An aspartate flanked by glycine and isoleucines marks this site on the target, a RidA family protein from Actinomycetota. Around it lies a mostly helical surface where acidic side chains mix with leucines.

Target sequence: MISKRFRDASAWQSIAGYSRASRIGQHIAVSGTTADLDSLSPESADSTYAQTLNCLGRGIDAVIDLGGSIEGILRTRMFLAPGSDPAEASRAHAELLGEAAPANTTLFVHSLVGSEFLVEIEIEALVVEEVSK

Starting minibinder, 83 residues: WLERLARELSALFRSLMEGDPEEALREFEEFRGENLDELLRRLKNASSEEERERAEKLLKQMKHVYRILKYRYIASQRRRRRR

Co-folded model of the target and the binder:
């Protein structure tokens, strides 16, 4: 049975003992992920849409690195900070994942770890084998 | 130069997200091809910590934009090819 971990540059992984994503067998789980604000323009840093795109991009990278695919993403969870815009998060989600159409949960939470963050996203994926039809 | 590139990158990304995914990716690849070598030279030859940090952030922004445009293009290709 395959057992793999994907780690990115976030220092929290080593401090708290977790990985950006984990795979056992065909199951992939991506940790709750906030935006890498250094990769956004200053005027985008306060945008729910921009932060959501960034979270999703980082999460999809992790899924693909572990051998998954966008089509194999079967569940997303979006945790919204107070003051964020759910419609903007949904627009970003539809833009990247509308074809895959995963099961989704979107809800407001009391706070995220870091007052600069508007959204945090978990992803679950299943590795699907390519078959003829 | 770095500040101008930052503004151009931000404006371009916003514009490209309104357009056709395949054309957006091609246009961004051209923009990246025109600017990446000079950006890397400035990062390598930075004369201050502040200049190095600005160049590093801009490189991260360029990678982020490229990633989003690619995944958007992949999504559009599945829509076009599949029933």
């Amino acid at each position: 049975m395959i057992s793999k971990r994907f780690r990115d540059a976030s220092a929290w992984q080593s401090i708290a003992g977790y990985s950006r994503a984990s795979r056992i067998g065909q199951h992939i789980a991506v940790s709750g992920t906030t935006a890498d604000l250094d990769s956004l323009s200053p005027e985008s840093a306060d945008s729910t849409y921009a932060q959501t795109l960034n979270c999703l991009g980082r999460g999809i990278d992790a899924v693909i690195d572990l051998g998954g695919s966008i089509e194999g993403i079967l569940r997303t969870r979006m945790f919204l900070a107070p003051g964020s815009d759910p419609a903007e998060a949904s627009r970003a989600h539809a833009e990247l994942l509308g074809e895959a159409a995963p099961a989704n949960t979107t809800l407001f939470v009391h706070s995220l770890v870091g007052s600069e963050f508007l959204v945090e996203i978990e992803i679950e994926a299943l590795v699907v084998e390519e078959v003829s039809k | 130069w770095l500040e101008r590139l930052a503004r151009e990158l931000s404006a371009l990304f916003r514009s490209l997200m309104e357009g056709d995914p395949e054309e957006a990716l091609r246009e961004f690849e051209e923009f990246r091809g025109e600017n990446l070598d000079e950006l890397l030279r400035r990062l390598k030859n930075a004369s201050s910590e502040e200049e190095r940090e600005r160049a590093e952030k801009l490189l991260k922004q360029m990678k982020h934009v490229y990633r989003i445009l690619k995944y958007r293009y992949i999504a559009s290709q599945r829509r076009r090819r599949r029933r």

All structures and binding effects here come from computation, and none has been measured. The binder lays its third helix across the site, with Y71 against that aspartate, the target's D61, while its first helix contributes S10 and M17. Each design is compared with the baseline, the best design up to that point.

## Design 1: R72K

The binder's R72, on helix 3, forms a salt bridge with the target's E95. Changing it to lysine is predicted to be neutral. K72 only grazes target E95 and L96, and binder M17 also loses E95, while binder H64 gains target S39. The salt bridge seems dispensable, and the baseline stays.

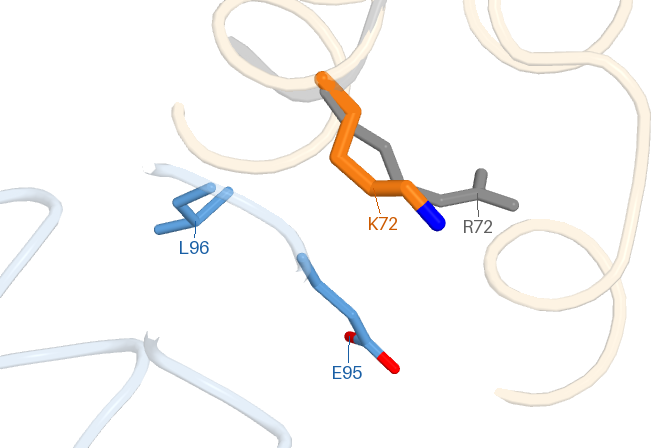
R72K beside target E95 and L96, with the old side chain gray, the new one orange and target residues blue. The close-ups each come from a single predicted structure, whose polar contacts are dashed; the text counts only contacts that most of the models share.

## Design 2: A75L

Binder A75, one turn along helix 3, makes only faint contact with target L96 and E99. With leucine here, predicted affinity decreases sharply. L75 reaches target I70 and L96, but binder M17 and R72 lose their packing against E95, and binder Y71 loses target G57. The branched side chain probably takes up too much room and shifts the helix, despite its hydrophobic neighbours.

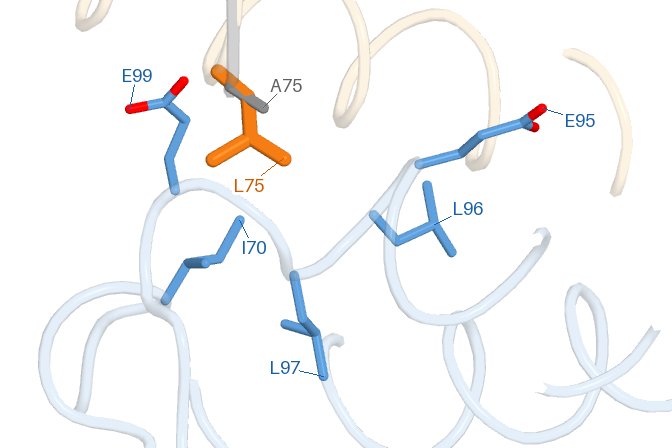
A75L among target I70, E95, L96, L97 and E99.

## Design 3: A75N

The same alanine, at the fringe of target L96 and E99, now becomes asparagine. This mutation is predicted to be advantageous. N75 hydrogen bonds to the target backbone at E95, G98 and E99, and rests against L96, L97 and E99. Asparagine is not much smaller than leucine, so the likely difference is its flat, polar amide, which can pair with exposed backbone groups. A75N enters the baseline.

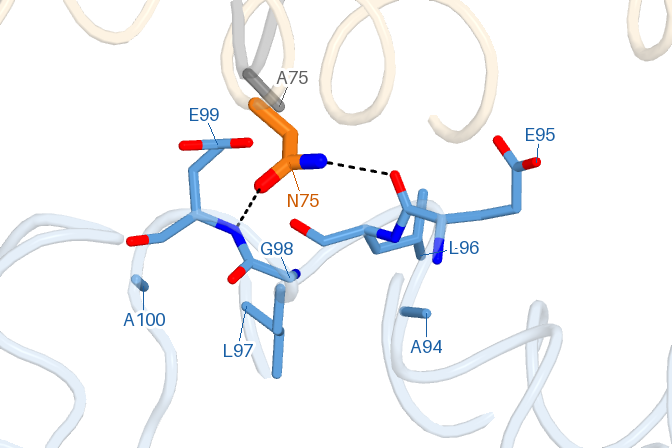
A75N beside the target stretch from A94 to A100.

## Design 4: Q61Y

Binder Q61, earlier in helix 3, lies against target S39 and L40 and hydrogen bonds to the L40 backbone. Tyrosine is predicted to be tolerated, with no real gain. The ring covers S39, L40 and S41, but the hydrogen bond goes, as do the salt bridges from binder K60 to D38 and binder R72 to E95. Broader packing may offset the polar losses. The baseline keeps Q61.

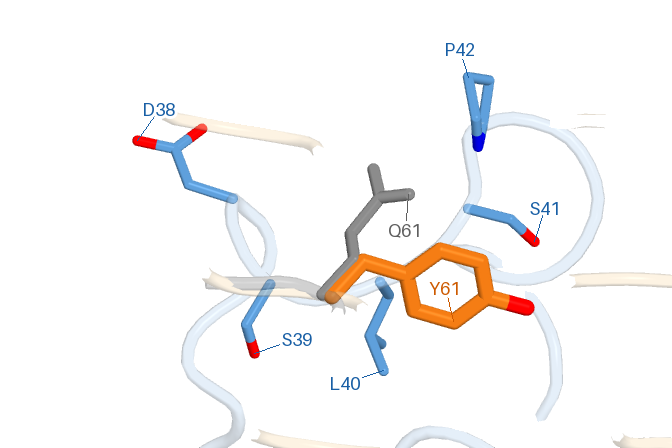
Q61Y against target residues D38 to P42.

## Design 5: K60N+R67L

On helix 3, binder K60 pairs with target D38 and touches S39. Binder R67 lies over target G57 and R58 and forms a salt bridge with D61. The double mutation is predicted to be severely damaging. The model cannot place this binder reliably, so there are no new contacts to interpret. Removing positive charges that face aspartates is a plausible cause, though neither mutation can be singled out.

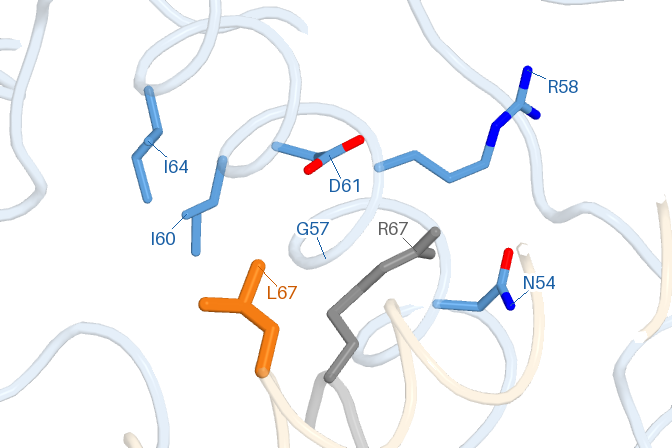
R67L with target N54, G57, R58, I60, D61 and I64.

## Design 6: M17V+K57Q

Binder M17 reaches from helix 1 to target E95, and binder K57, on helix 3, forms a salt bridge with target D38. This design is predicted to bind much worse. V17 hardly reaches target Y49 and E95, while Q57 trades the salt bridge for a hydrogen bond to the D38 backbone. Binder Q61 also slips from L40 to S41. The shorter reach, the lost charge or both could be responsible.

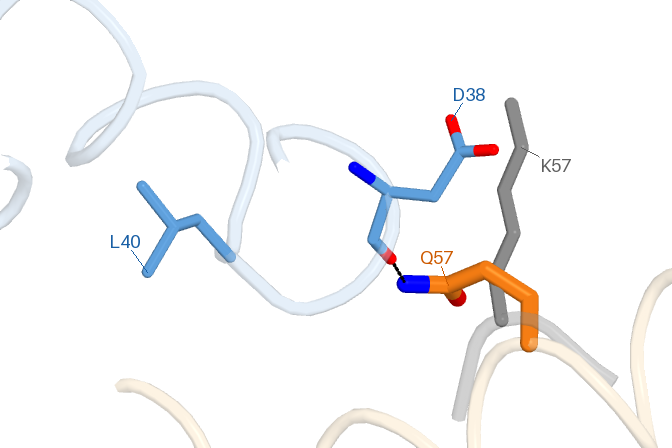
K57Q near target D38 and L40.

## Design 7: L5F

Binder L5, on helix 1, has no lasting contact with the target. With phenylalanine, predicted affinity is essentially unchanged. F5 also stays clear of the target, which probably explains the indifference, although binder N75 loses its hydrogen bond to the G98 backbone. The mutation is not kept.

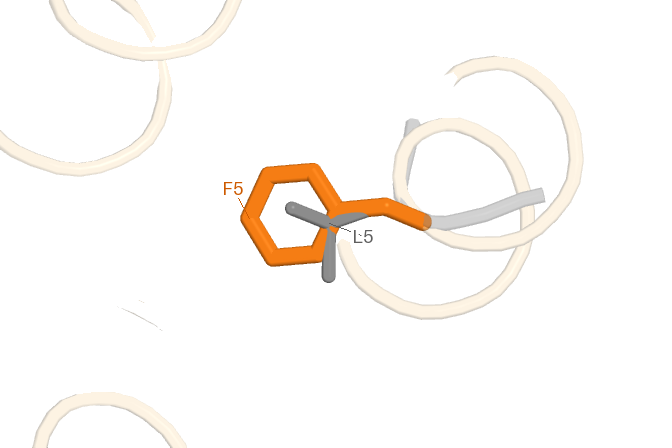
L5F, with no target residue near enough to be drawn.

## Design 8: K57Y

Binder K57, the salt-bridge partner of target D38, now changes alone, to tyrosine. The modelled interface deteriorates. Y57 still touches D38 and hydrogen bonds to the target's L40 backbone, while binder Q61 loses its own bond to that backbone. Both replacements of K57 remove the charge and disturb Q61, which suggests that lysine suits the acidic neighbour and leaves Q61 free to bond.

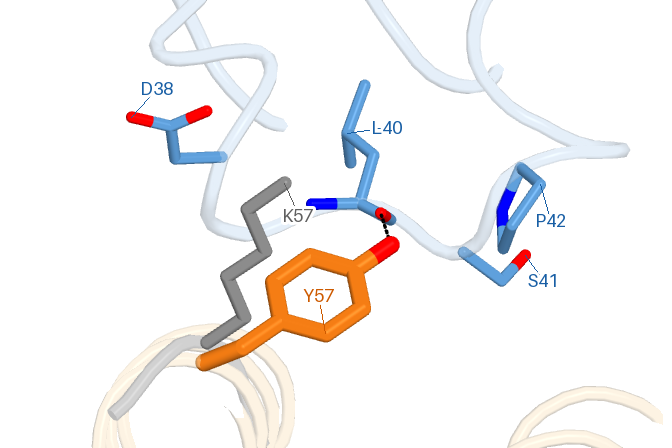
K57Y with target D38, L40, S41 and P42.

## Design 9: H64N+I68V

In the middle of helix 3, binder H64 touches target L40 and hydrogen bonds to N54, and binder I68 sits against target L53 and L96. Shrinking both is predicted to be beneficial. N64 keeps the bond to N54 and now touches S39, V68 retains L53 but not L96, and binder M17 gains L53. Smaller side chains may let the helices settle closer to the target, though the gain belongs to the pair. Both mutations join the baseline.

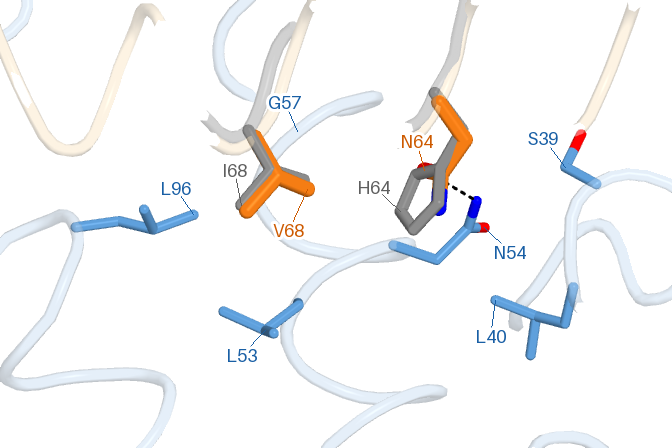
H64N+I68V facing target S39, L40, L53, N54 and L96.

## Design 10: R67Y+V68I

Binder R67 spans target G57 and R58 and pairs with D61, while binder V68 touches target L53. With tyrosine at 67 and isoleucine restored at 68, the design is predicted to bind worse. Y67 finds no stable partner. I68 keeps L53, but binder M17 loses it, and binder N64 adds a bond to the S39 backbone. The missing salt bridge is a likely cost, and isoleucine may also keep M17 away from L53; their effects cannot be separated.

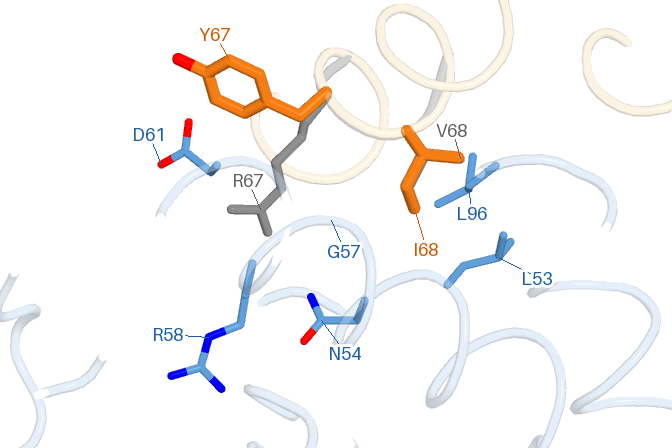
R67Y+V68I with target L53, G57, R58, D61 and L96.

## Design 11: Q61T+N64Q

Binder Q61 hydrogen bonds to the target's L40 backbone, and binder N64 bonds to target N54 and touches S39. When the first is shortened and the second lengthened, predicted affinity decreases. T61 bonds to the S39 backbone instead, and Q64 keeps N54 while touching L40, as histidine did. Binder K57 gains contacts with target D38, L40 and P42, but M17 loses L53 and R67 loosens against D61. The helix may be shifting toward the L40 loop at the expense of the centre.

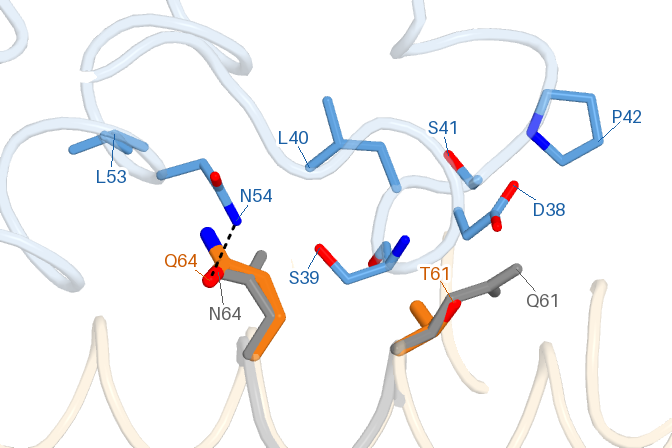
Q61T+N64Q beside target D38 to P42, L53 and N54.

## Design 12: Y71N+R78H

Binder Y71 fills the patch formed by target G57, I60, I64 and I70 and hydrogen bonds to D61. Binder R78, near the end of helix 3, touches target E99 and forms a salt bridge with target E71. The pair is predicted to be strongly deleterious, and no dependable bound arrangement emerges. Asparagine probably cannot cover the nonpolar surface that the ring did, but R78H may contribute too.

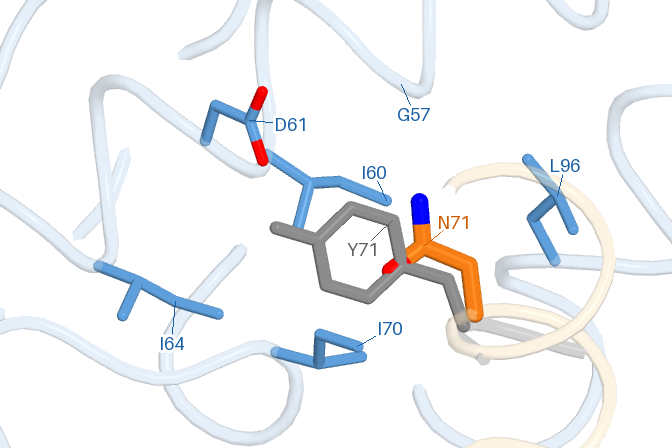
Y71N, laid onto the earlier design's pose, with target G57, I60, D61, I64, I70 and L96.

## Design 13: R79I

Binder R79, late in helix 3, forms a salt bridge with target E99. Isoleucine is predicted to be neutral. I79 makes no persistent contact, so this peripheral charge pair seems to add little, perhaps because water competes for both partners. The baseline retains arginine.

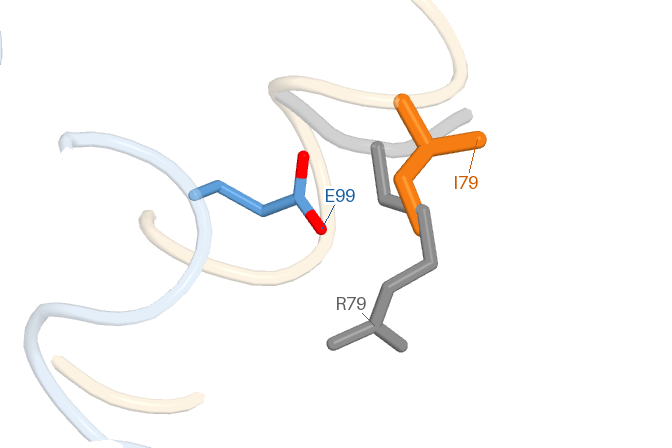
R79I near target E99.

## Design 14: R78G

Binder R78, which lies against target E99 and pairs with target E71, loses its side chain altogether. Predicted affinity stays about level, and the baseline is unchanged. G78 only brushes E99. The arginine thus appears expendable, which points toward Y71N as the larger problem in design 12, although histidine at 78 is never tested alone.

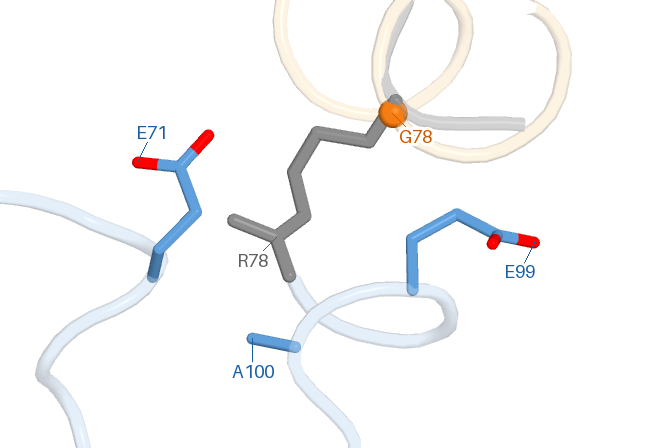
R78G with target E71, E99 and A100.

## Design 15: I74Y

Binder I74, on helix 3, rests against target I70. Tyrosine is predicted to be tolerated but brings no advantage. Y74 keeps I70 and adds packing and a hydrogen bond with target E71. The contacts do not explain why these additions yield nothing. Isoleucine stays.

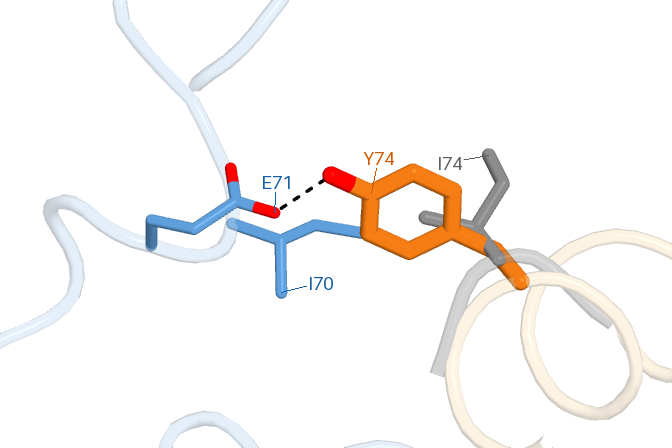
I74Y beside target I70 and E71.

## Design 16: R78I

Binder R78, the partner of target E71 and neighbour of E99, now becomes isoleucine. The modelled interface improves. I78 nestles against target E71, E99 and A100, while binder R81 and R82 take up salt bridges with E71. Binder N75 gains a backbone bond to A100 and loses those to E95 and G98, and R67 loses some packing against D61. Since glycine gives no gain, removing arginine is not enough; compact nonpolar packing probably helps. R78I is carried forward.

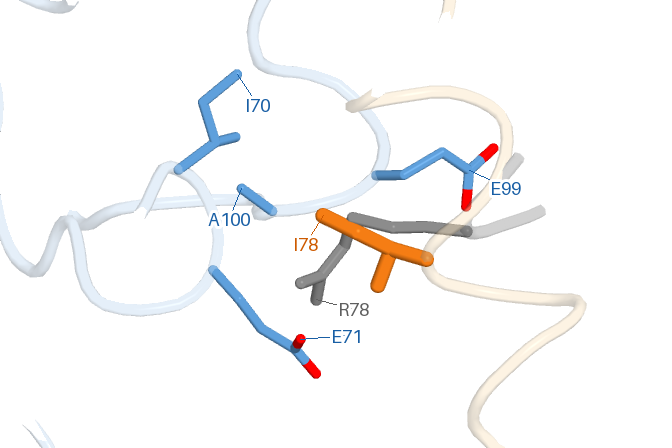
R78I among target I70, E71, E99 and A100.

## Design 17: R82K

Binder R82, in the arginine-rich end of helix 3, now forms a salt bridge with target E71. With lysine, the design is predicted to bind about as well. K82 holds no regular contact, while binder R67 regains its packing against D61. Binder R81 may be enough to satisfy E71. The baseline stands.

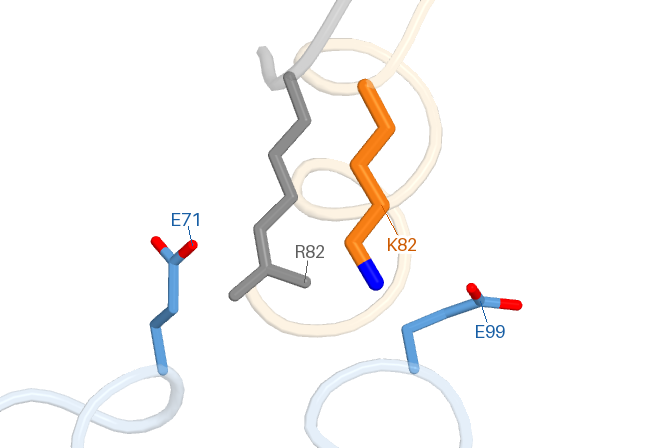
R82K near target E71 and E99.

## What this target wants

The best design is design 16, which carries H64N+I68V+A75N+R78I and is predicted to bind far better than the start, with a confidently modelled interface.

Final sequence: WLERLARELSALFRSLMEGDPEEALREFEEFRGENLDELLRRLKNASSEEERERAEKLLKQMKNVYRVLKYRYINSQIRRRRR

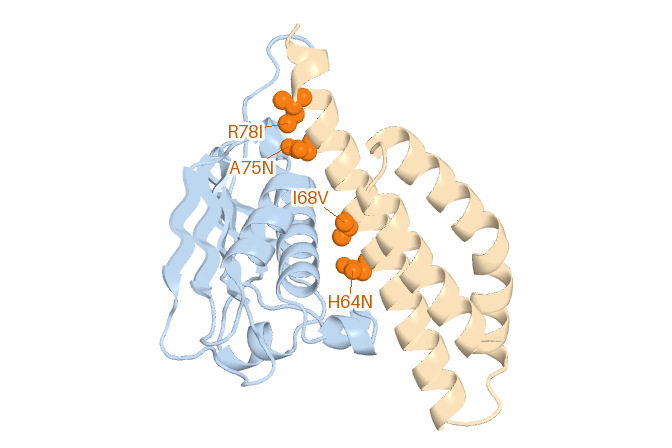
The final complex, with the target pale blue, the binder pale orange and the side chains that differ from the start as orange spheres.

The predictions favor a helix centred on binder Y71, whose ring covers the target's glycine and isoleucine patch and whose hydroxyl meets D61. They favor positive side chains at binder 57, 60 and 67, facing target D38 and D61, although only K57 is tested alone and the case for Y71 also rests on a double mutation. Between these positions, they favor the compact combination of N64, bonding to target N54, and V68, which shares target L53 with the long side chain of binder M17.

Farther along, the predictions favor asparagine at binder 75 to engage the target backbone around E99, and isoleucine at 78 to fit against target E71, E99 and A100. The salt bridges from binder 72, 79 and 82 each appear optional, and tyrosine at 61 or 74 is accepted without benefit. The changes to avoid, on these predictions, are leucine at 75, removing the charges that face the aspartates, and enlarging positions 64 or 68 while altering their neighbours.